# Minibinder variants against a viral major tail protein

The target is a viral major tail protein.

Target sequence: MAKKSDSFFIRAQVTVSGVTYGQTEIDLGSFVNLGVSKSTLLRIHNVQAQYLDNSDPSAMIYYDGGIPGGKLTWQLTTQTQSALIGGRRQVIHHRTGRYSQASTTGVLVQNADDTADMNPQEWQQGYLIGVETLFLGADSSATWDSGDVDINVVLECTLENATQASATALALSQQ

Starting binder sequence: SEYRQYIFRRDGRVFIQYQEFDDNGRLKRVYYEIEMSERLYRRNRRRIIDVRRSRGAYLRIDN

Predicted starting complex, target first:
Amino acid sequence: MAKKSDSFFIRAQVTVSGVTYGQTEIDLGSFVNLGVSKSTLLRIHNVQAQYLDNSDPSAMIYYDGGIPGGKLTWQLTTQTQSALIGGRRQVIHHRTGRYSQASTTGVLVQNADDTADMNPQEWQQGYLIGVETLFLGADSSATWDSGDVDINVVLECTLENATQASATALALSQQ
Amino acid sequence: SEYRQYIFRRDGRVFIQYQEFDDNGRLKRVYYEIEMSERLYRRNRRRIIDVRRSRGAYLRIDN
């Protein structure tokens, strides 16, 4: 059983502009190490996110007029992507904010913020990482009249030792 | 662009920020950040600092 007192937190951000997939890298090379005699792996226990207006975090986000609703989707993957991929082994977390909007007023209502895939905080042991880089990617189904949207993610993590054999097997399965 | 690894302490925790600066030397963004205990930072300091120096980033540590 891992002790939560040694938890640490990683904060990362990706910005969605229009309907174009955006991605940023999270470098885990300081923590994940596939050594000869001992390997260190990273376990994600919790993933949280906020969706904020890029220029003003206190402002409301909203779609262009005439758009009755849409989705804002983001993912954490173990390999670089050029689009949302959902349902693939490289996905370690996938989350969607679902919205409706009065088509002429820009009044946005969030209907759901749900996970359709791997969700570390719902698993008994979280999710173990054997790769040195994660990729935070996002896309939007519609354009935002409020401006670009920042997806701000916080990961709660611990480090643990593993045998070289088990760490190598994990790393290969995540590549 | 210029990149900097900035390490500082607040309320007994260690913060490691990865910063990007524009050509005028102004902070463009903090593109990711790590927050950890002092104990965990000391255990991993060598790997945290050495990786970043090899990528051209300047190290700044406020105690």

All structures and binding outcomes described here come from computation, and none has been measured.

## Strand 3 and an outlying loop

What do the binder mutations Y32I and M36T do together? In strand 3, Tyr32 rests against target Ala12, Ile26 and Asp27 and hydrogen-bonds to the Asp27 backbone, while Met36 touches target Phe8 and Phe31.

Prediction: The pair is predicted to diminish binding greatly, so the starting sequence remains the template, the design on which mutations are made. The variant cannot be placed reliably on the target. Smaller side chains may cover its nonpolar surface less well, but either mutation could be responsible.

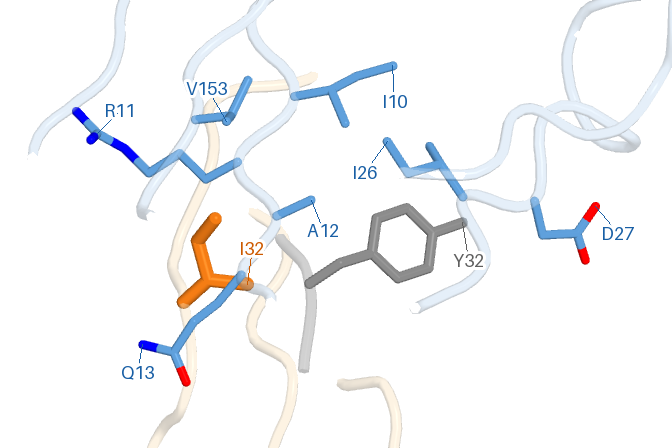
Y32I laid onto the earlier design's pose, with the old side chain gray, the new one orange and target residues, including Ala12, Ile26 and Asp27, blue. These views use one predicted model apiece and draw its polar contacts as dashes; some don't hold up in repeat predictions, and the text doesn't count them.

How does D11G fare? Binder Asp11 sits in a loop and makes no lasting contact with the target.

Prediction: This design is predicted to bind more tightly and becomes the template. Gly11 also stays clear of the target, while binder Ile34 loses contact with target Phe8 and binder Arg39 loses its salt bridge to target Asp6. These contacts do not explain the gain; glycine may let the loop turn more easily.

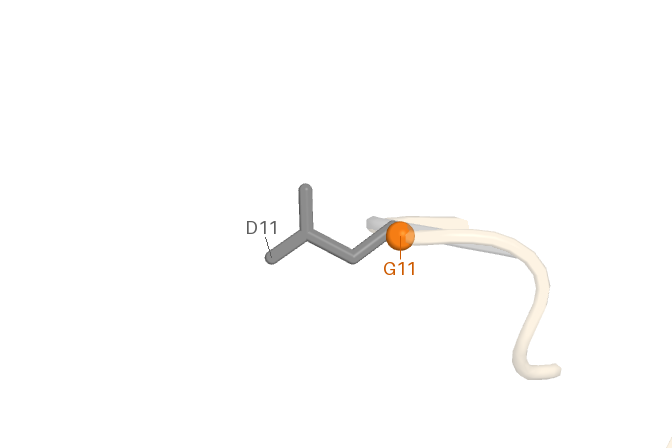
D11G, with no target residue near enough to be drawn.

What follows from E33D with E35K? Binder Glu33 and Glu35 form backbone hydrogen bonds with target Arg11 and Phe9, respectively, and lie against those residues. Glu33 also makes a salt bridge with Arg11.

Prediction: Predicted binding is far weaker, with no dependable pose, and the template stands. A shorter acid and an added positive charge may both be poor partners for target Arg11, though their effects cannot be separated here.

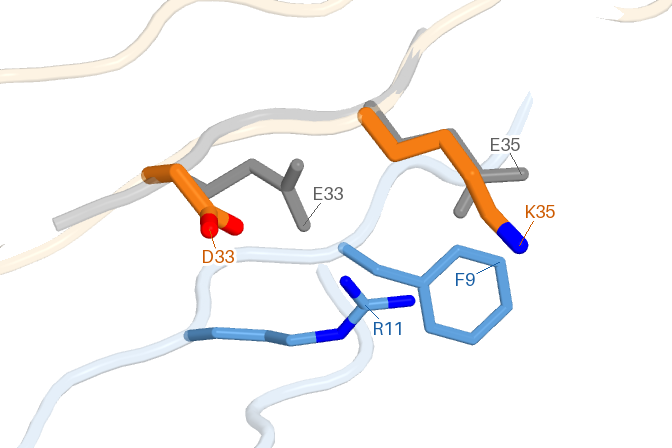
E33D and E35K beside target Phe9 and Arg11.

What is the effect of Y31H? Binder Tyr31, in strand 3, only grazes target Arg11, Ala12 and Gln13.

Prediction: The mutation is predicted to be harmful and is set aside. His31 brushes the same residues plus target Thr24. Among several shifts elsewhere, binder Arg53 loses its contact with target Gly29 and its salt bridge to target Glu132, so the cost may be indirect.

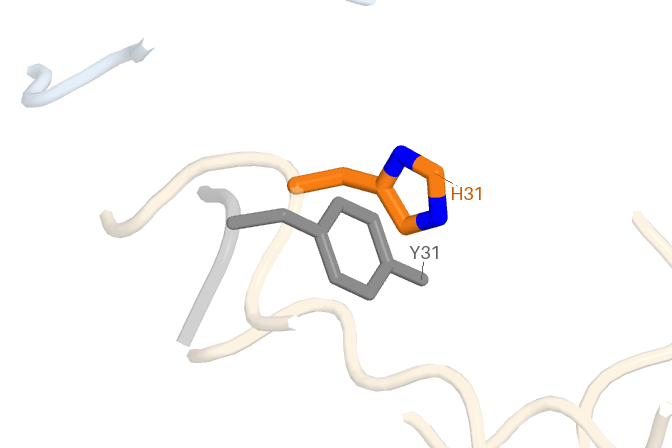
Y31H, with no target residue within drawing range.

## Helix 1 and the strand pairing

What happens with R52L? Binder Arg52 lies in helix 1 without a consistent partner on the target.

Prediction: R52L is predicted to boost binding and joins D11G in the template. Leu52 lightly touches target Ser30. Binder Tyr31 gains a backbone hydrogen bond with target Gln13 and a contact with target Thr24, although binder Tyr32 and Glu35 give up some contacts. The benefit may come from longer pairing between the binder and target strands.

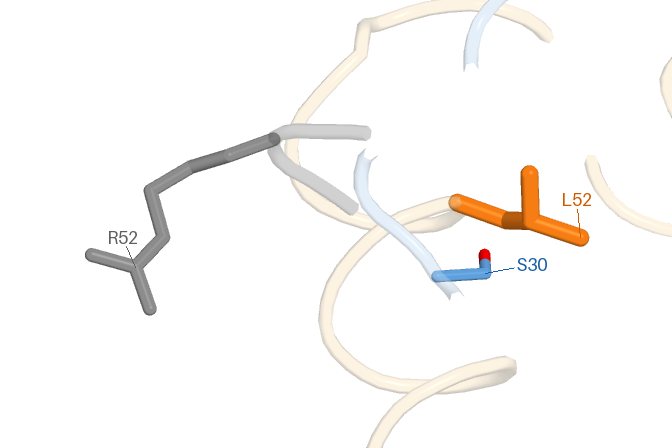
R52L near target Ser30, with the old binder laid onto the new pose.

How do E33D and I48R act together? Binder Glu33 holds target Arg11 through both backbone and side chain, and Ile48, in helix 1, sits against target Ser30 and Phe31.

Prediction: The design is far inferior by the score and is dropped. No trustworthy pose emerges. Placing a charge against target Phe31 is plausibly costly, but the shortened acid at binder position 33 may also contribute.

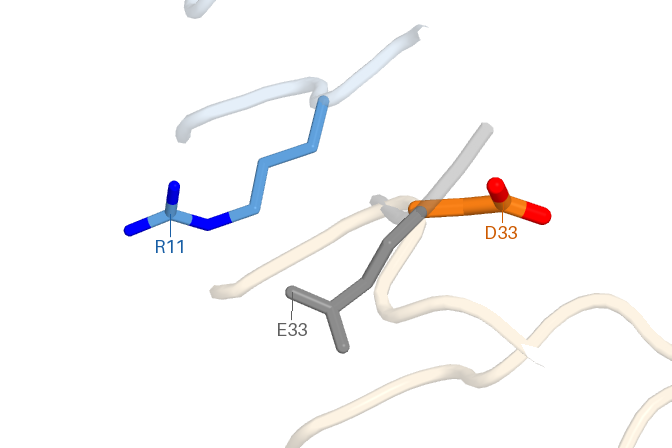
E33D beside target Arg11.

What about E33S with R55E? Binder Glu33 forms its salt bridge with target Arg11, while Arg55, in helix 1, touches target Asp27 and forms salt bridges with it and target Glu132.

Prediction: This pair is predicted to bind much more weakly, and neither mutation is kept. The binder's placement is uncertain. Serine cannot balance the charge of target Arg11, and Glu55 would face acidic target residues, so both are plausible causes.

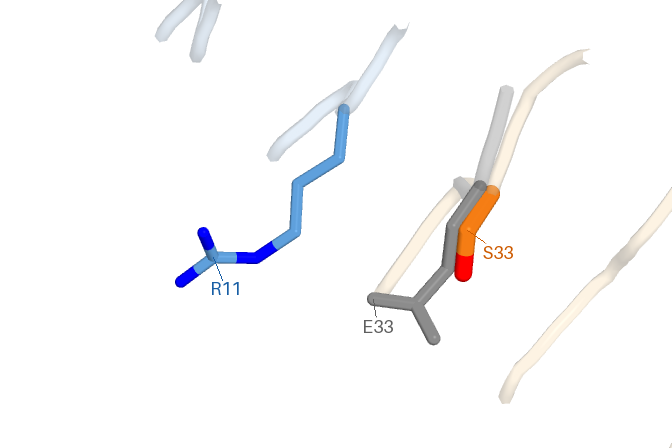
E33S beside target Arg11.

What comes of combining Y31H with Y58P? Binder Tyr31 now shares a backbone hydrogen bond with target Gln13 and touches target Thr24. Binder Tyr58, in a loop, has no regular target contact.

Prediction: Predicted binding is stronger, and both mutations enter the template. His31 keeps the tyrosine's contacts, and Pro58 stays off the target. Binder Glu35 again lies against target Phe9, while binder Glu33 loses its salt bridge. Proline might stiffen its loop, but the template has changed since Y31H was tried alone, so neither mutation can take the credit.

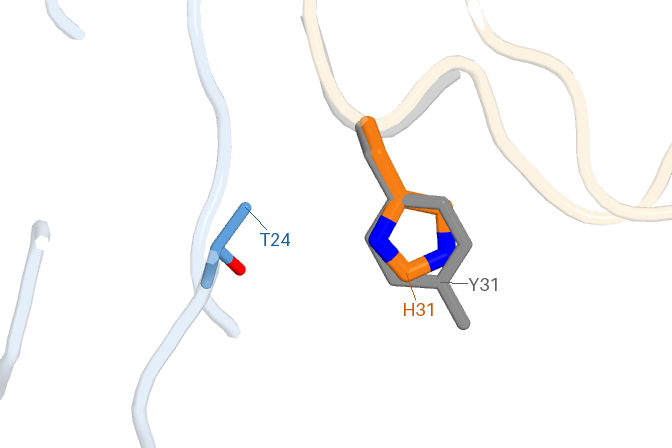
Y31H beside target Thr24.

Where do R4Y and I61F leave the design? Binder Arg4, in strand 1, and Ile61, in strand 4, make no persistent contact with the target.

Prediction: The pair is predicted to be harmless, with about the same result as the template, which is retained. Neither new ring engages the target, which probably explains the lack of effect, although binder Glu35 stops resting against target Phe9.

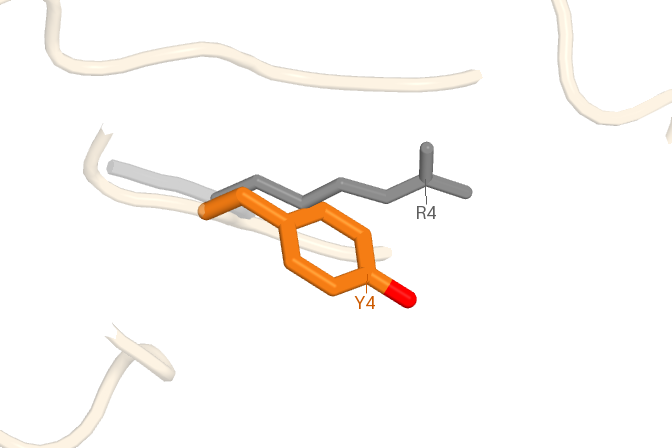
R4Y, with no target residue close enough to appear.

## Around target Phe8 and Phe31

How does the binder respond to M36S and I48M? Its Met36 touches target Phe31, and its Ile48 touches target Ser30 and Phe31.

Prediction: These mutations are predicted to be very harmful and are discarded. Met48 keeps the same partners, whereas Ser36 only skims target Phe8 and Phe31. Lost nonpolar cover at position 36 is a likely cause, though a more flexible side chain at position 48 could matter too.

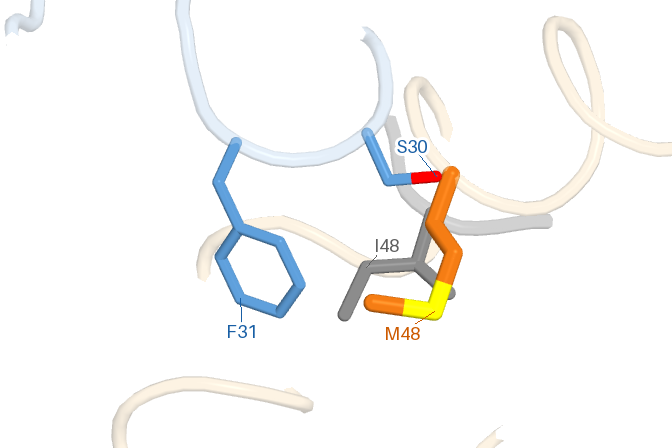
I48M beside target Ser30 and Phe31.

What does I34W do? Binder Ile34, in strand 3, nestles among target Phe8, Ile10 and Phe31.

Prediction: Tryptophan is predicted to diminish binding sharply, so Ile34 stays. Trp34 keeps those partners and also reaches target Leu28 and Leu42. The added contacts do not account for the loss; the bulky ring may strain a site better suited to isoleucine.

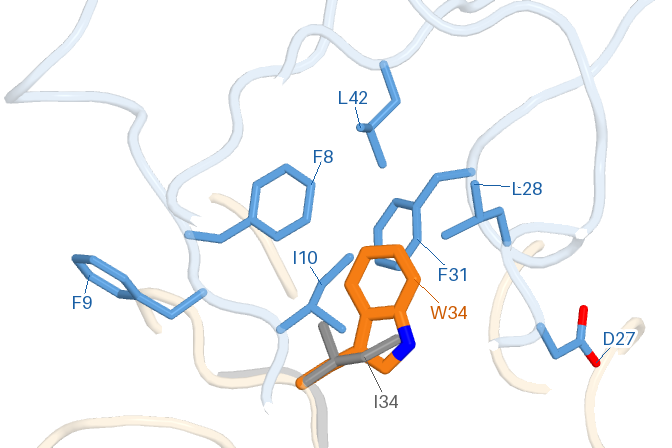
I34W among target residues including Phe8, Ile10, Leu28, Phe31 and Leu42.

What results from R29N with M36Y? In strand 3, binder Arg29 makes glancing contact with target Gln13 and Thr15, and Met36 leans on target Phe31.

Prediction: Far weaker binding is predicted, and the template is unchanged. The variant has no well-defined pose. A rigid tyrosine may fit beside target Phe31 less readily than methionine, but a role for R29N cannot be excluded.

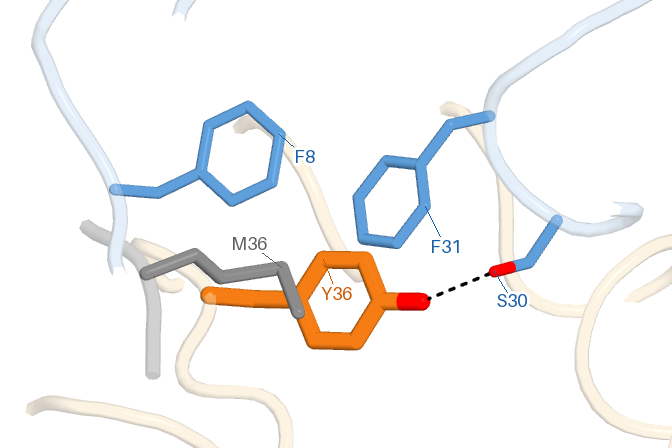
M36Y with target Phe8, Ser30 and Phe31.

## Along the paired strand

How does E33W turn out? In this template, binder Glu33 has only its backbone hydrogen bond with target Arg11.

Prediction: The design is predicted to bind far more weakly and is not adopted. Trp33 keeps the backbone bond and lies against target Arg11, while binder Glu35 loses its packing against target Phe9. Glutamate may offer useful charge attraction even without a stable salt bridge, which an aromatic ring would not fully replace.

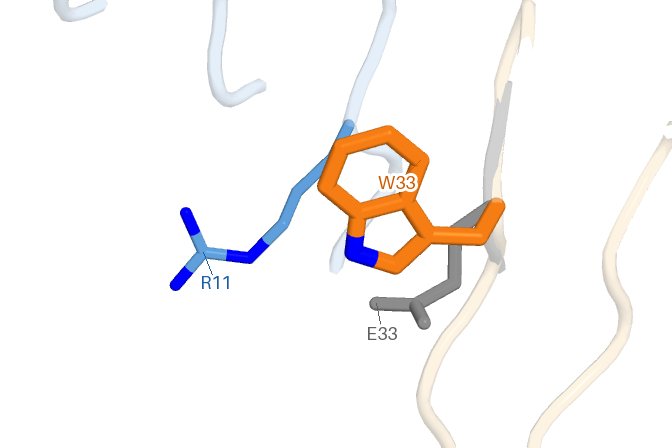
E33W beside target Arg11.

What do R29E and S37A bring? Binder Arg29 lightly brushes target Gln13 and Thr15, and Ser37, in the loop after strand 3, hydrogen-bonds to target Asp6.

Prediction: The pair is inferior by the score, so the template holds. Glu29 gains a hydrogen bond to target Gln13, but Ala37 has no hydroxyl to offer target Asp6 and loses that contact. Either this loss or the charge reversal at position 29 could be the reason.

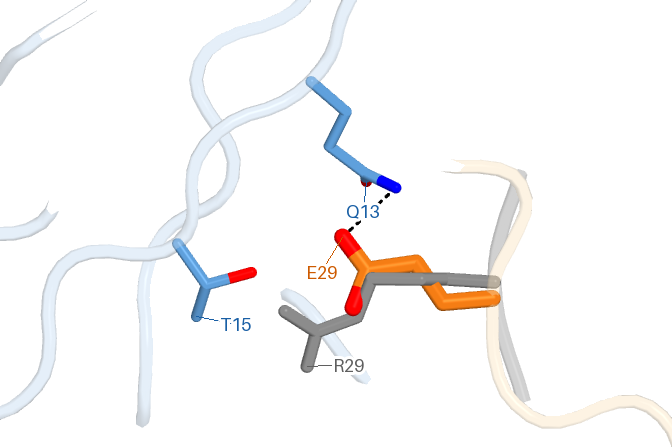
R29E beside target Gln13 and Thr15.

What is the outcome of I34T? Binder Ile34 contacts the nonpolar side chains of target Phe8, Ile10 and Phe31.

Prediction: Predicted binding is weaker, and isoleucine is retained. Thr34 still touches both target phenylalanines but no longer reaches Ile10. Threonine is probably too small and polar for the site, although it costs less than the much larger tryptophan.

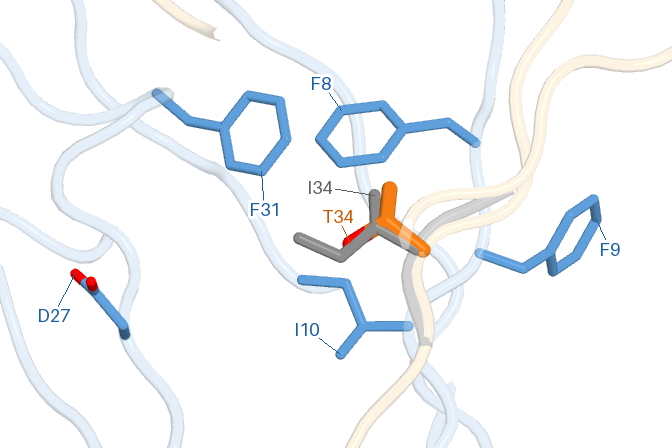
I34T among target residues including Phe8, Ile10 and Phe31.

## The helix beside target Asp27

What does R55Y change? Binder Arg55 forms a salt bridge with target Asp27.

Prediction: The mutation is predicted to be highly harmful and is left out. Tyr55 rests against target Asp27 and hydrogen-bonds to the backbone of target Gly29. Binder Arg47 loses its own bond to Gly29 and gains bonds to target Ser30 and Thr40. These neutral partnerships apparently cannot replace the charge pair.

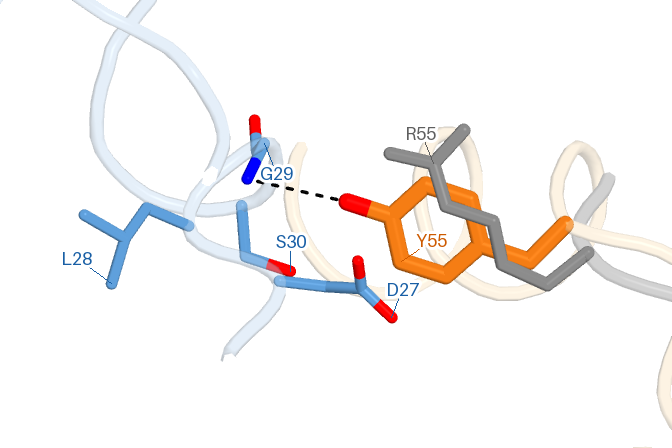
R55Y beside target Asp27, Leu28, Gly29 and Ser30.

How does M36V behave alongside R55Y? Binder Met36 touches target Phe31, and binder Arg55 pairs with target Asp27.

Prediction: Together they are predicted to diminish binding greatly, and the template stays. No reliable pose is found. R55Y is very costly alone, so the effect of the shorter valine remains unknown.

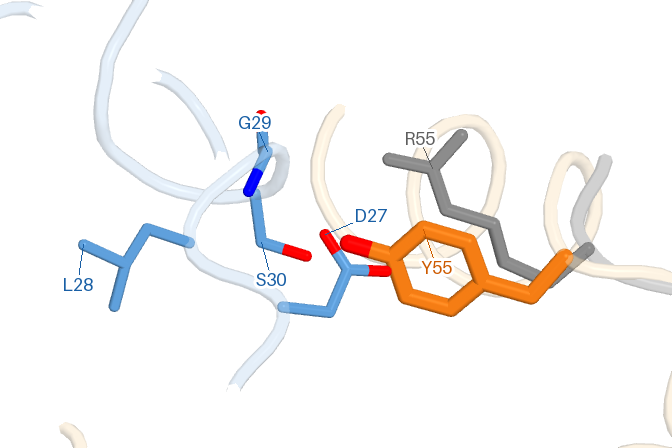
R55Y laid onto the earlier design's pose, near target Asp27, Leu28, Gly29 and Ser30.

## The interface as a whole

The best design overall carries D11G, Y31H, R52L and Y58P. It is predicted to bind far more tightly than the starting binder, and its interface is modelled with confidence.

Final binder sequence: SEYRQYIFRRGGRVFIQYQEFDDNGRLKRVHYEIEMSERLYRRNRRRIIDVLRSRGAPLRIDN

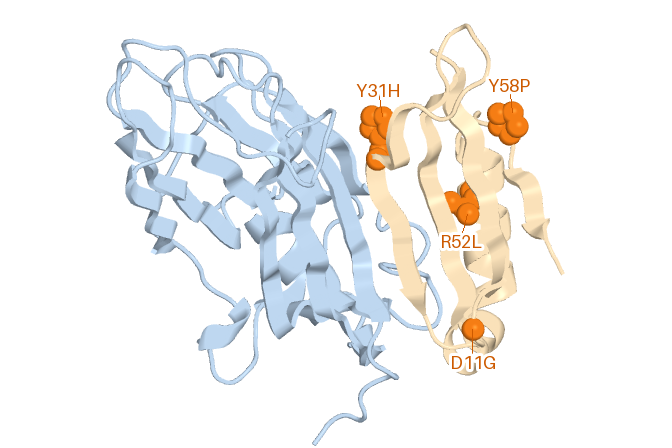
The whole final complex, with the target pale blue, the binder pale orange and side chains that differ from the start as orange spheres.

The predictions favor a binder strand that pairs with the target's, with the backbones of binder residues 31, 33 and 35 bonded to target Gln13, Arg11 and Phe9. Between and beside them, binder Tyr32 covers target Ala12, Ile26 and Asp27, and a medium-sized nonpolar Ile34 fits among target Phe8, Ile10 and Phe31. Binder Met36, Leu40 and Ile48 complete the nonpolar cover, though positions 32, 36 and 48 are changed only in pairs of mutations and position 40 is untested.

Around this core, the predictions favor binder Glu33 near target Arg11 and a positive Arg55 facing target Asp27. Binder Ser37 adds a hydrogen bond to target Asp6, and binder Arg47 bonds to the target loop at Gly29, Val32 and Asn33. Positions with little or no contact also matter, as binder Gly11 and Leu52 show.

The clearest things to avoid in the binder are a bulky or small polar residue at 34, tryptophan at 33 and loss of the positive charge at 55. The paired mutations also advise caution about shortening Glu33, replacing Met36 or putting a charge at 48.